Researcher: The target is a GGDEF domain-containing protein from Aeromonas, with this sequence: QTAPSVAVTQGRRSHDFLANLGNNAGVPCTVAILDIDNFKELNDRYGHEAGDLVLRQLAAAVCTVVREHDVFARIGGEEFALIIAGGSHDDSDDIFEKIRALIEELLIEYGEYTIQVTTSIGASVSTPADVEIGHLLRRADMALYQAKSAGKNRVIFEL

The starting minibinder is: DRYERLMQEFYLAIEKYAKDNPDDPEATERFREASEIVYEATQNGKSPEEAAIALFELFFIRR

A model of the two together, with the target as the first chain:
């Protein structure tokens, strides 16, 4: 038997993919926006080819952490979306903090330079009353703004 | 456009899930429905936002 979605495959919610049967609190969806800190300054200093390299290496690093049916997509010049089915707040904190730490530790070789970057991450978790992607993105945007205002290089959840 | 990119990525995720689960009739049906949503968006000039919303609900919320 081929294992289906995260809700069925991973044992988080094994009998149904999504909690349309009244167990919605146990099968939430998390939407996050990741933004590279000081990306304009990086491009100004090293050029756009270096910025493109950073984007590629950041994406490759994130792909080592995300699960098979998570969605990871570039949605802007320096912005990425990550959508994780299932996962309580605790589970979601682990993956986003893991991603933040992984990116902080990247050493990106460009010519004679070693480039380091950080990322700010804003995340929102669906509730039974709010499962629309547009609402979740707006909440993630607000959390991202807070992460940047608090000093960048951090994960913030908006509840 | 964020929503155009998300529409495309959600469609690909639904397609991949159906291919990974060929014996799951619900996965096959979701892929068929996703294909109709994308077709309407691309052929009829409907909003990528509306399509992304529908695909998100289809894959992450419903079932």
């Amino acid at each position: 038997q081929t294992a289906p979605s995260v809700a069925v495959t991973q044992g988080r919610r094994s009998h149904d993919f999504l909690a349309n049967l009244g167990n919605n609190a146990g099968v939430p969806c998390t939407v996050a926006i990741l933004d590279i800190d000081n990306f304009k300054e990086l491009n100004d200093r090293y050029g756009h080819e270096a910025g493109d390299l950073v984007l590629r290496q950041l994406a490759a690093a994130v792909c080592t952490v995300v699960r098979e049916h998570d969605v990871f997509a570039r949605i802007g010049g320096e912005e990425f979306a990550l959508i994780i089915a299932g996962g309580s707040h605790d589970d979601s904190d682990d993956i986003f903090e893991k991603i933040r730490a992984l990116i902080e530790e990247l050493l990106i070789e460009y010519g004679e330079y070693t480039i380091q970057v950080t990322t700010s991450i804003g995340a929102s978790v669906s509730t039974p009353a709010d499962v629309e992607i547009g609402h979740l993105l707006r909440r993630a945007d607000m959390a991202l703004y807070q992460a940047k205002s608090a000093g960048k290089n951090r994960v913030i959840f908006e509840l | 456009d964020r929503y155009e990119r998300l529409m495309q990525e959600f469609y690909l995720a639904i397609e991949k899930y159906a291919k990974d689960n060929p014996d799951d009739p619900e996965a096959t049906e979701r892929f068929r429905e996703a294909s109709e949503i994308v077709y309407e968006a691309t052929q009829n000039g409907k909003s990528p936002e509306e399509a992304a919303i529908a695909l998100f609900e289809l894959f992450f919320i419903r079932r």

Modeller: Every structure and binding outcome here is computed by a model, not measured.

Researcher: Do the binder mutations F59M and R63L strengthen its hold on the target?

Modeller: No, predicted binding gets much weaker, so the starting design remains the baseline. Binder Phe59, in helix 3, grazes target Leu18 and His69, while the binder's terminal Arg63 grazes that same leucine. The mutant has no reliable placement, and such light contacts hardly explain the loss.

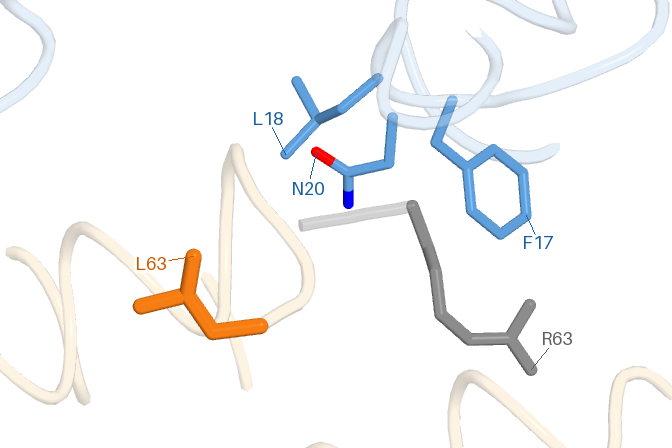
R63L near target Phe17, Leu18 and Asn20, with the old side chain gray, the new one orange and target residues blue. Dashes in these pictures mark polar contacts in a single prediction; only those that persist from model to model count as bonds in the text.

Researcher: Should E9A with N21L be considered a gain-of-binding mutant?

Modeller: No, it loses a great deal of predicted binding. In the baseline, binder Glu9 in helix 1 rests against target Ala73, and binder Asn21, in a loop, has no lasting contact. The mutant's position is uncertain, and neither mutation can be singled out.

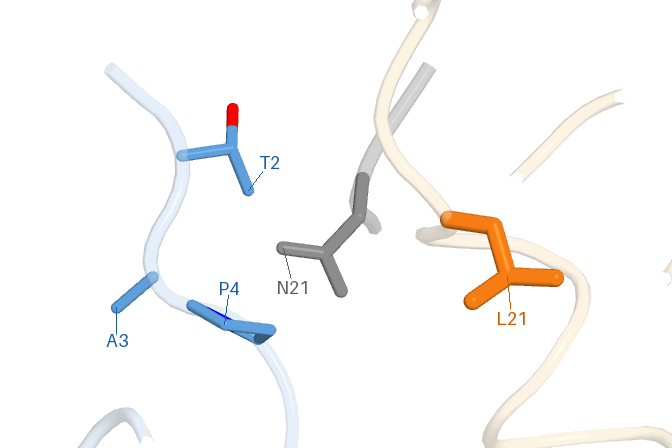
N21L with target Thr2, Ala3 and Pro4.

Researcher: Is the D20K, P25E and E57H mutant a weaker or stronger partner?

Modeller: Stronger, the predictions suggest, and it becomes the baseline. Binder Asp20 in helix 1 puts a negative charge near target Glu68, so Lys20 plausibly relieves repulsion, though it only brushes that residue. Binder position 25 in helix 2 stays out of contact, and His57 in helix 3 just reaches target Val131.

The binder shifts: its Tyr17 meets target Glu68, its Asn21 hydrogen-bonds to that glutamate, and its Phe59 backbone hydrogen-bonds to target His69, while its Ile53 leaves target Glu132. No single mutation can take the credit.

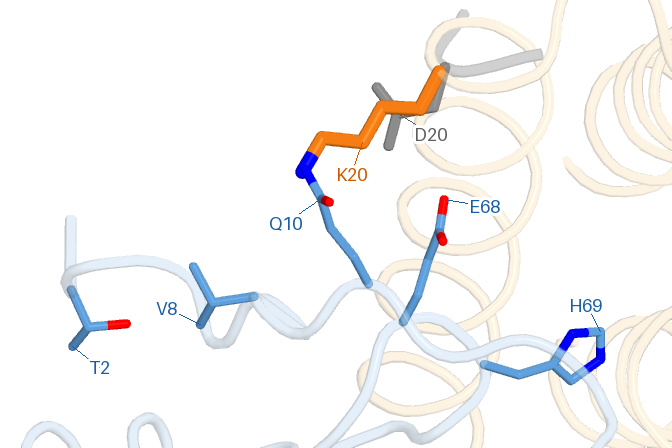
D20K with target residues including Glu68 and His69.

Researcher: Do R5S and E9A tighten the binder's grip?

Modeller: Yes, they strengthen predicted binding, and both carry forward. In binder helix 1, Ser5 lies against target Ile75 as arginine does, while Ala9 only skims target Val71 and Ala73. Binder Phe56 loses target Leu136, and binder Phe60 loses target His69. Small, uncharged side chains may suit this nonpolar patch better than long, charged ones. E9A also appears in the weaker mutant with N21L, so its company matters.

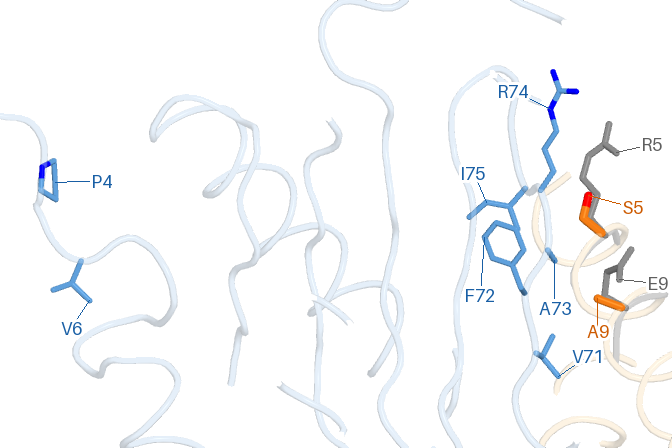
R5S and E9A with target residues including Val71, Ala73, Arg74 and Ile75.

Researcher: Does L6V count as a gain-of-binding mutation?

Modeller: No, the predicted loss is large. Binder Leu6 in helix 1 sits against target Ile75, and with valine no dependable pose emerges. Valine is shorter and branches close to the backbone, so it may reach less well and favor the helix less.

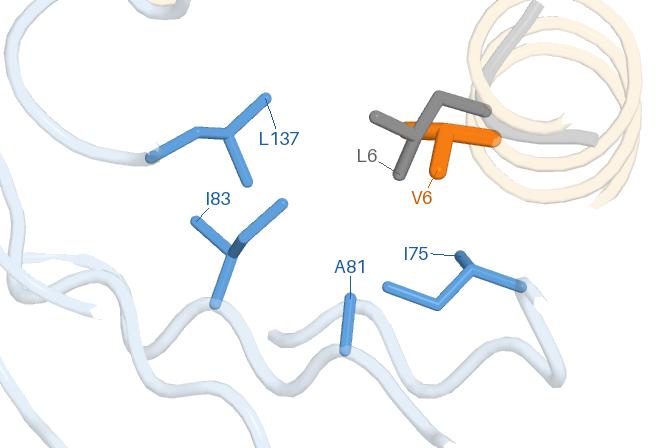
L6V with target Ile75, Ala81, Ile83 and Leu137.

Researcher: Do F60L and R63T make a weaker or stronger partner?

Modeller: Weaker, by prediction. Binder Phe60 in helix 3 covers target Val71, Ile83 and Ala85, whereas leucine meets Cys29 and Ala85. Binder Thr63 lacks arginine's hydrogen bond to target His69. The shifted pose adds contacts, including a salt bridge from binder Lys20 to target Glu68, but these apparently do not compensate.

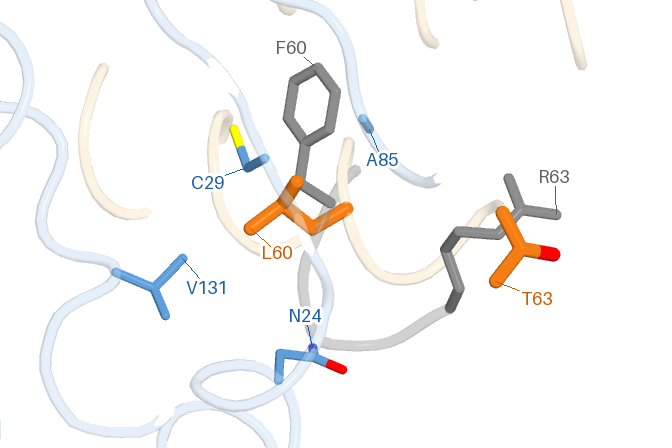
F60L and R63T with target Asn24, Cys29, Ala85 and Val131.

Researcher: Do R2P and F59Y strengthen binding?

Modeller: No, modelled binding gets far weaker. Binder Arg2 in helix 1 forms salt bridges with target Glu79 and Asp141. Proline keeps the contact with target Ile75 but has no charge to pair. Binder Tyr59 retains phenylalanine's packing against target His69 and Val71 and hydrogen-bonds to the His69 backbone. The lost salt bridges are a likely cause, though the pose also moves and neither mutation is isolated.

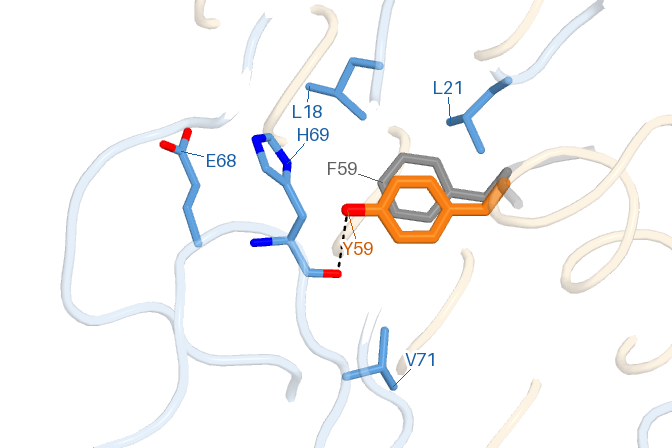
F59Y with target residues including Leu18, His69 and Val71.

Researcher: Should N21Q be considered a gain-of-binding mutation?

Modeller: No, predicted binding falls sharply. The binder's loop residue Asn21 only brushes target Glu68 in this baseline, yet lengthening it by one carbon leaves no convincing pose. The contacts do not explain this.

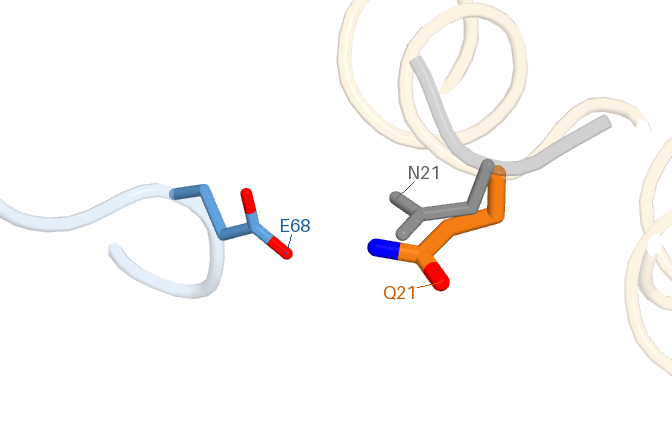
N21Q with target Glu68.

Researcher: Is the R2Q, I53V and R63K mutant a weaker or stronger partner?

Modeller: Much weaker, the model suggests, with no settled placement. Neutral glutamine cannot replace binder Arg2's salt bridges. Valine shortens binder Ile53, which meets target Ile133 from helix 3, and lysine may not reproduce binder Arg63's hydrogen bond to target His69. Any of these could contribute.

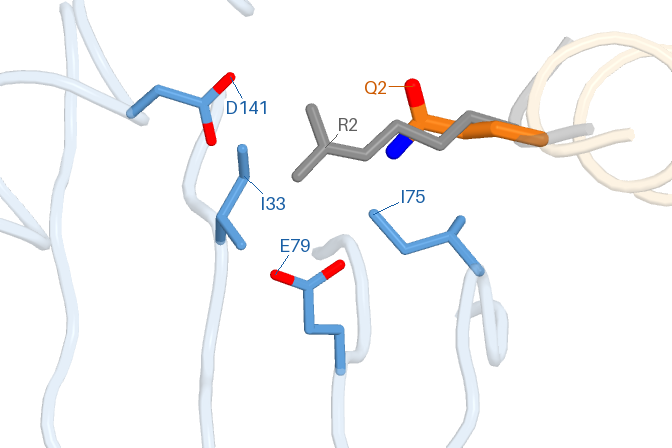
R2Q with target Ile33, Ile75, Glu79 and Asp141.

Researcher: Do S5G, F60W and R63L strengthen the hold on the target?

Modeller: No, it is predicted to weaken greatly. Binder Gly5 loses serine's packing against target Ile75, and binder Leu63 loses the hydrogen bond to target His69. In a shifted pose, binder Trp60 lies on target Pro28, Cys29 and Ser126 instead of Val71, Ile83 and Ala85. Tryptophan may be too bulky for phenylalanine's place, but the other mutations cloud that inference.

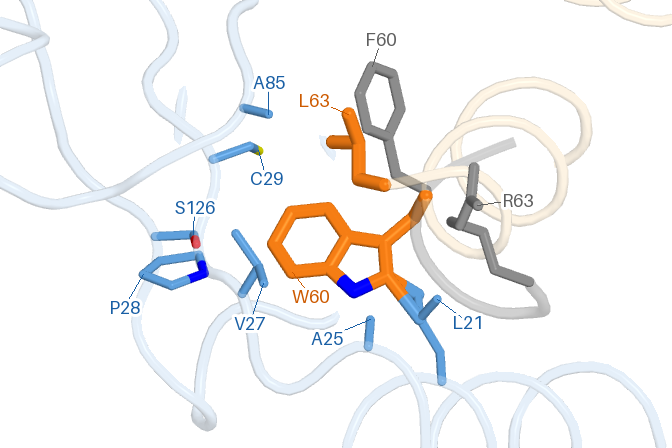
F60W and R63L with target residues including Val27, Pro28, Cys29 and Ser126.

Researcher: Is F60Y alone a gain-of-binding mutation?

Modeller: No, it loses predicted binding. Binder Tyr60 keeps target Val71, Ile83 and Ala85 and adds a hydrogen bond to the Ile83 backbone. However, the binder moves and its Tyr17 leaves target Glu68. Fitting a hydroxyl into this nonpolar site may cost more than the bond returns.

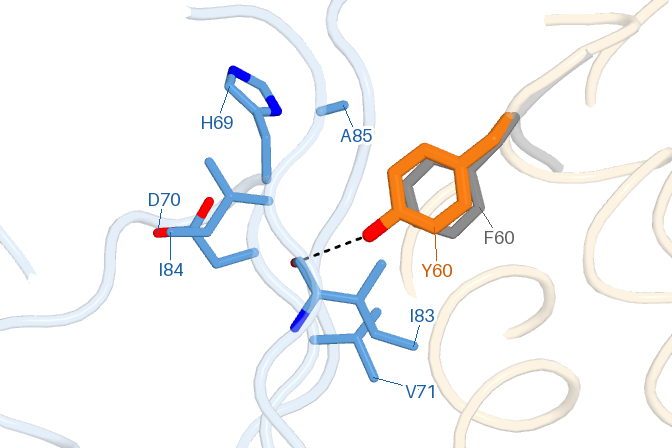
F60Y with target residues including Val71, Ile83 and Ala85.

Researcher: Is the F10L mutant a weaker or stronger partner?

Modeller: Stronger, according to the prediction, and it becomes the baseline. Binder Phe10 in helix 1 presses on target Val71 and Ile83, which leucine only grazes. Meanwhile, binder Ala9 settles against target Ala73, and binder Phe56 gains target Ile83 and Leu136. The smaller side chain may give its neighbors room to fit.

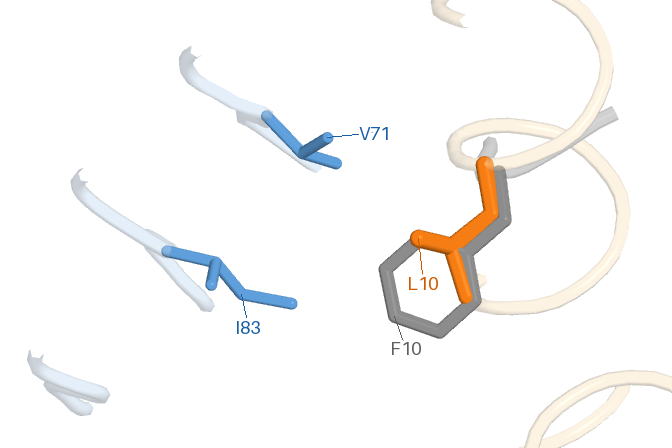
F10L with target Val71 and Ile83.

Researcher: Do K46L, F56L and F59Q strengthen the binder's grip?

Modeller: No, computed binding gets much weaker. In binder helix 3, Leu56 keeps target Ile83 and Ile133 but loses Cys29 and Leu136. Binder Gln59 hydrogen-bonds to the target His69 backbone but lacks the ring's packing against His69 and Val71. The pose shifts, and binder loop position 46, previously free, meets target Ser14 and Phe17. Losing the aromatic rings probably outweighs that addition.

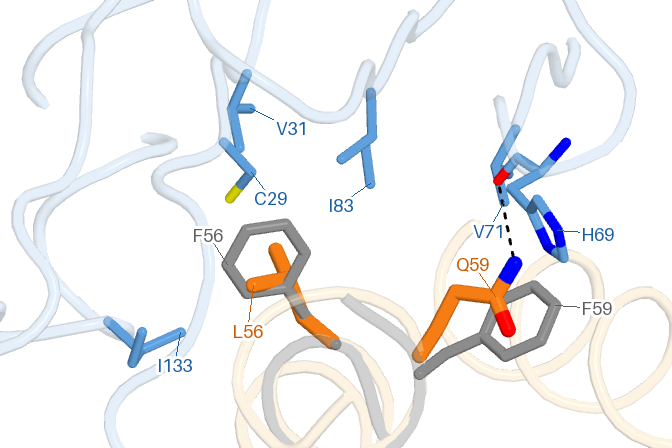
F56L and F59Q with target residues including Cys29, His69, Val71, Ile83 and Ile133.

Researcher: Should T42R, F56L and F59H together be considered a gain of binding?

Modeller: No, they lose binding in the model. Binder position 42 in helix 2 has no steady contact either way. Of phenylalanine's target partners, binder Leu56 retains only Ile83. Binder His59 packs and hydrogen-bonds with target His69 but loses Val71, and the pose moves. Again, polar bonding seems a poor substitute for broad hydrophobic contact.

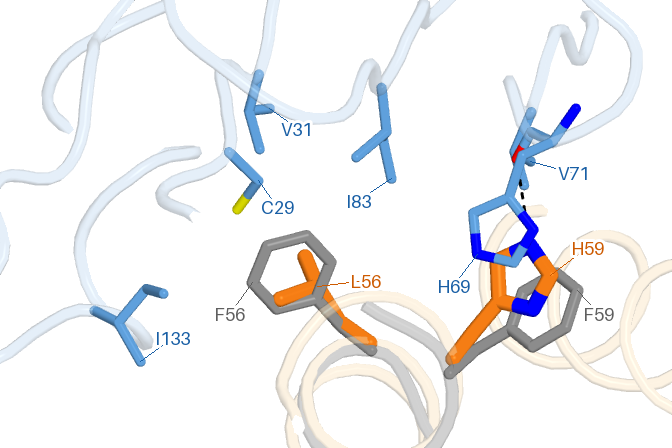
F56L and F59H with target residues including Cys29, His69, Val71 and Ile83.

Researcher: Do H57R, F59Y and R63M make a weaker or stronger partner?

Modeller: Weaker, it appears from the prediction. Binder Arg57 gains a salt bridge to target Glu132, and binder Tyr59 adds target Leu18 while keeping His69 and Val71. But binder Met63 loses arginine's packing against target His69 and its hydrogen bond to the target Gly86 backbone. As the binder shifts, its Ala9, Tyr17 and Phe60 lose target Ala73, Glu68 and His69, respectively. These losses may outweigh the gains.

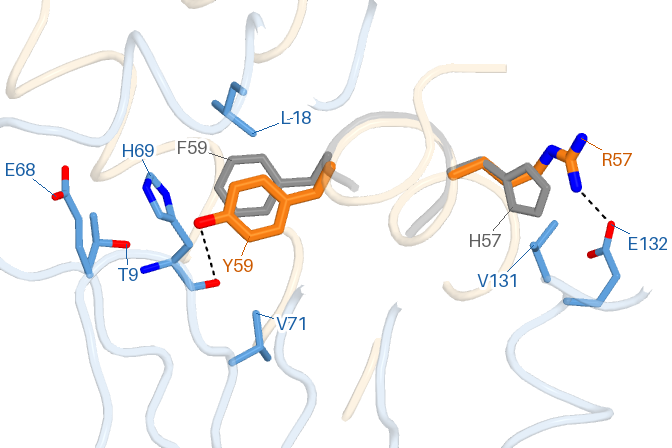
F59Y and H57R with target residues including Leu18, His69, Val71 and Glu132.

Researcher: Does R62P strengthen binding?

Modeller: No, predicted binding gets weaker. Neither residue at this binder loop position contacts the target steadily, but neighboring binder Ile61 loses target Pro28. Proline may restrict the tail's backbone unfavorably.

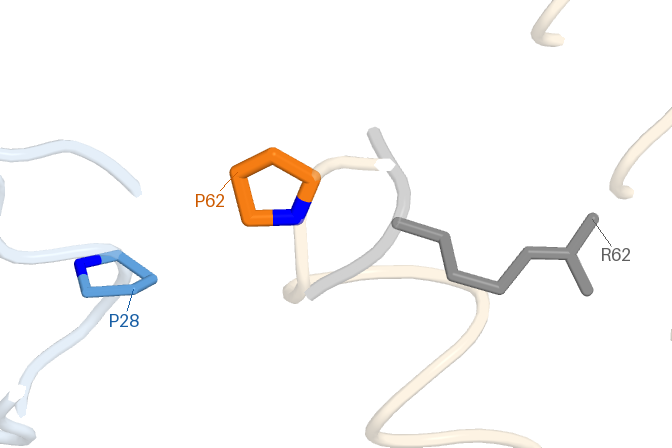
R62P with target Pro28.

Researcher: Which design is best overall?

Modeller: The baseline carrying R5S, E9A, F10L, D20K, P25E and E57H. Its predicted binding is far better than the starting design's, and its interface is modelled with confidence.

Its sequence is: DRYESLMQALYLAIEKYAKKNPDDEEATERFREASEIVYEATQNGKSPEEAAIALFHLFFIRR

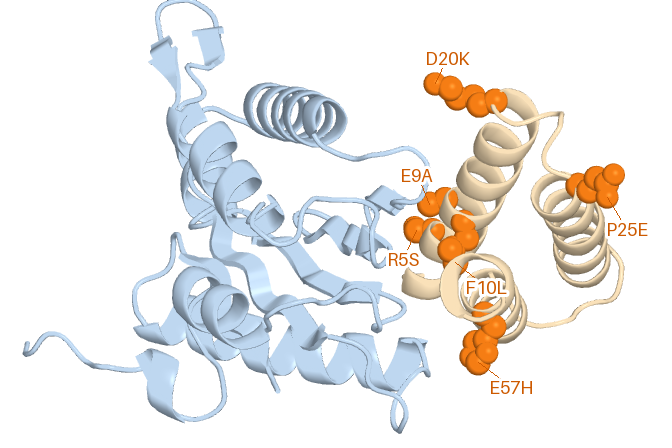
The final complex, with the target pale blue, the binder pale orange and side chains that differ from the start as orange spheres.

Researcher: What does this target want from a binder?

Modeller: The predictions favor a hydrophobic center with polar anchors around it. In binder helix 3, they favor phenylalanines: Phe56 against target Cys29, Ile83, Ile133 and Leu136, Phe59 against target His69 and Val71, and Phe60 over the target patch around Val71, Ile83 and Ala85. Binder Ile61 adds target Pro28 and Val131.

In binder helix 1, they favor positive Arg2 beside target Glu79 and Asp141, Leu6 on target Ile75, and smaller side chains at binder positions 5, 9 and 10, with Ser5 hydrogen-bonding to the target Arg74 backbone. Binder Tyr3 rests on target Leu137, while binder Tyr17, Asn21 and Arg63 engage the target loop containing Glu68 and His69.

The predictions argue against valine at binder position 6, glutamine at 21, tyrosine at 60 and proline at 62. Less certainly, because those mutations come in groups, they disfavor a negative charge near target Glu68, replacing binder Arg2 or Arg63, and other substitutions for the helix 3 phenylalanines. An added hydrogen bond or salt bridge need not improve predicted binding when the surrounding packing is disturbed.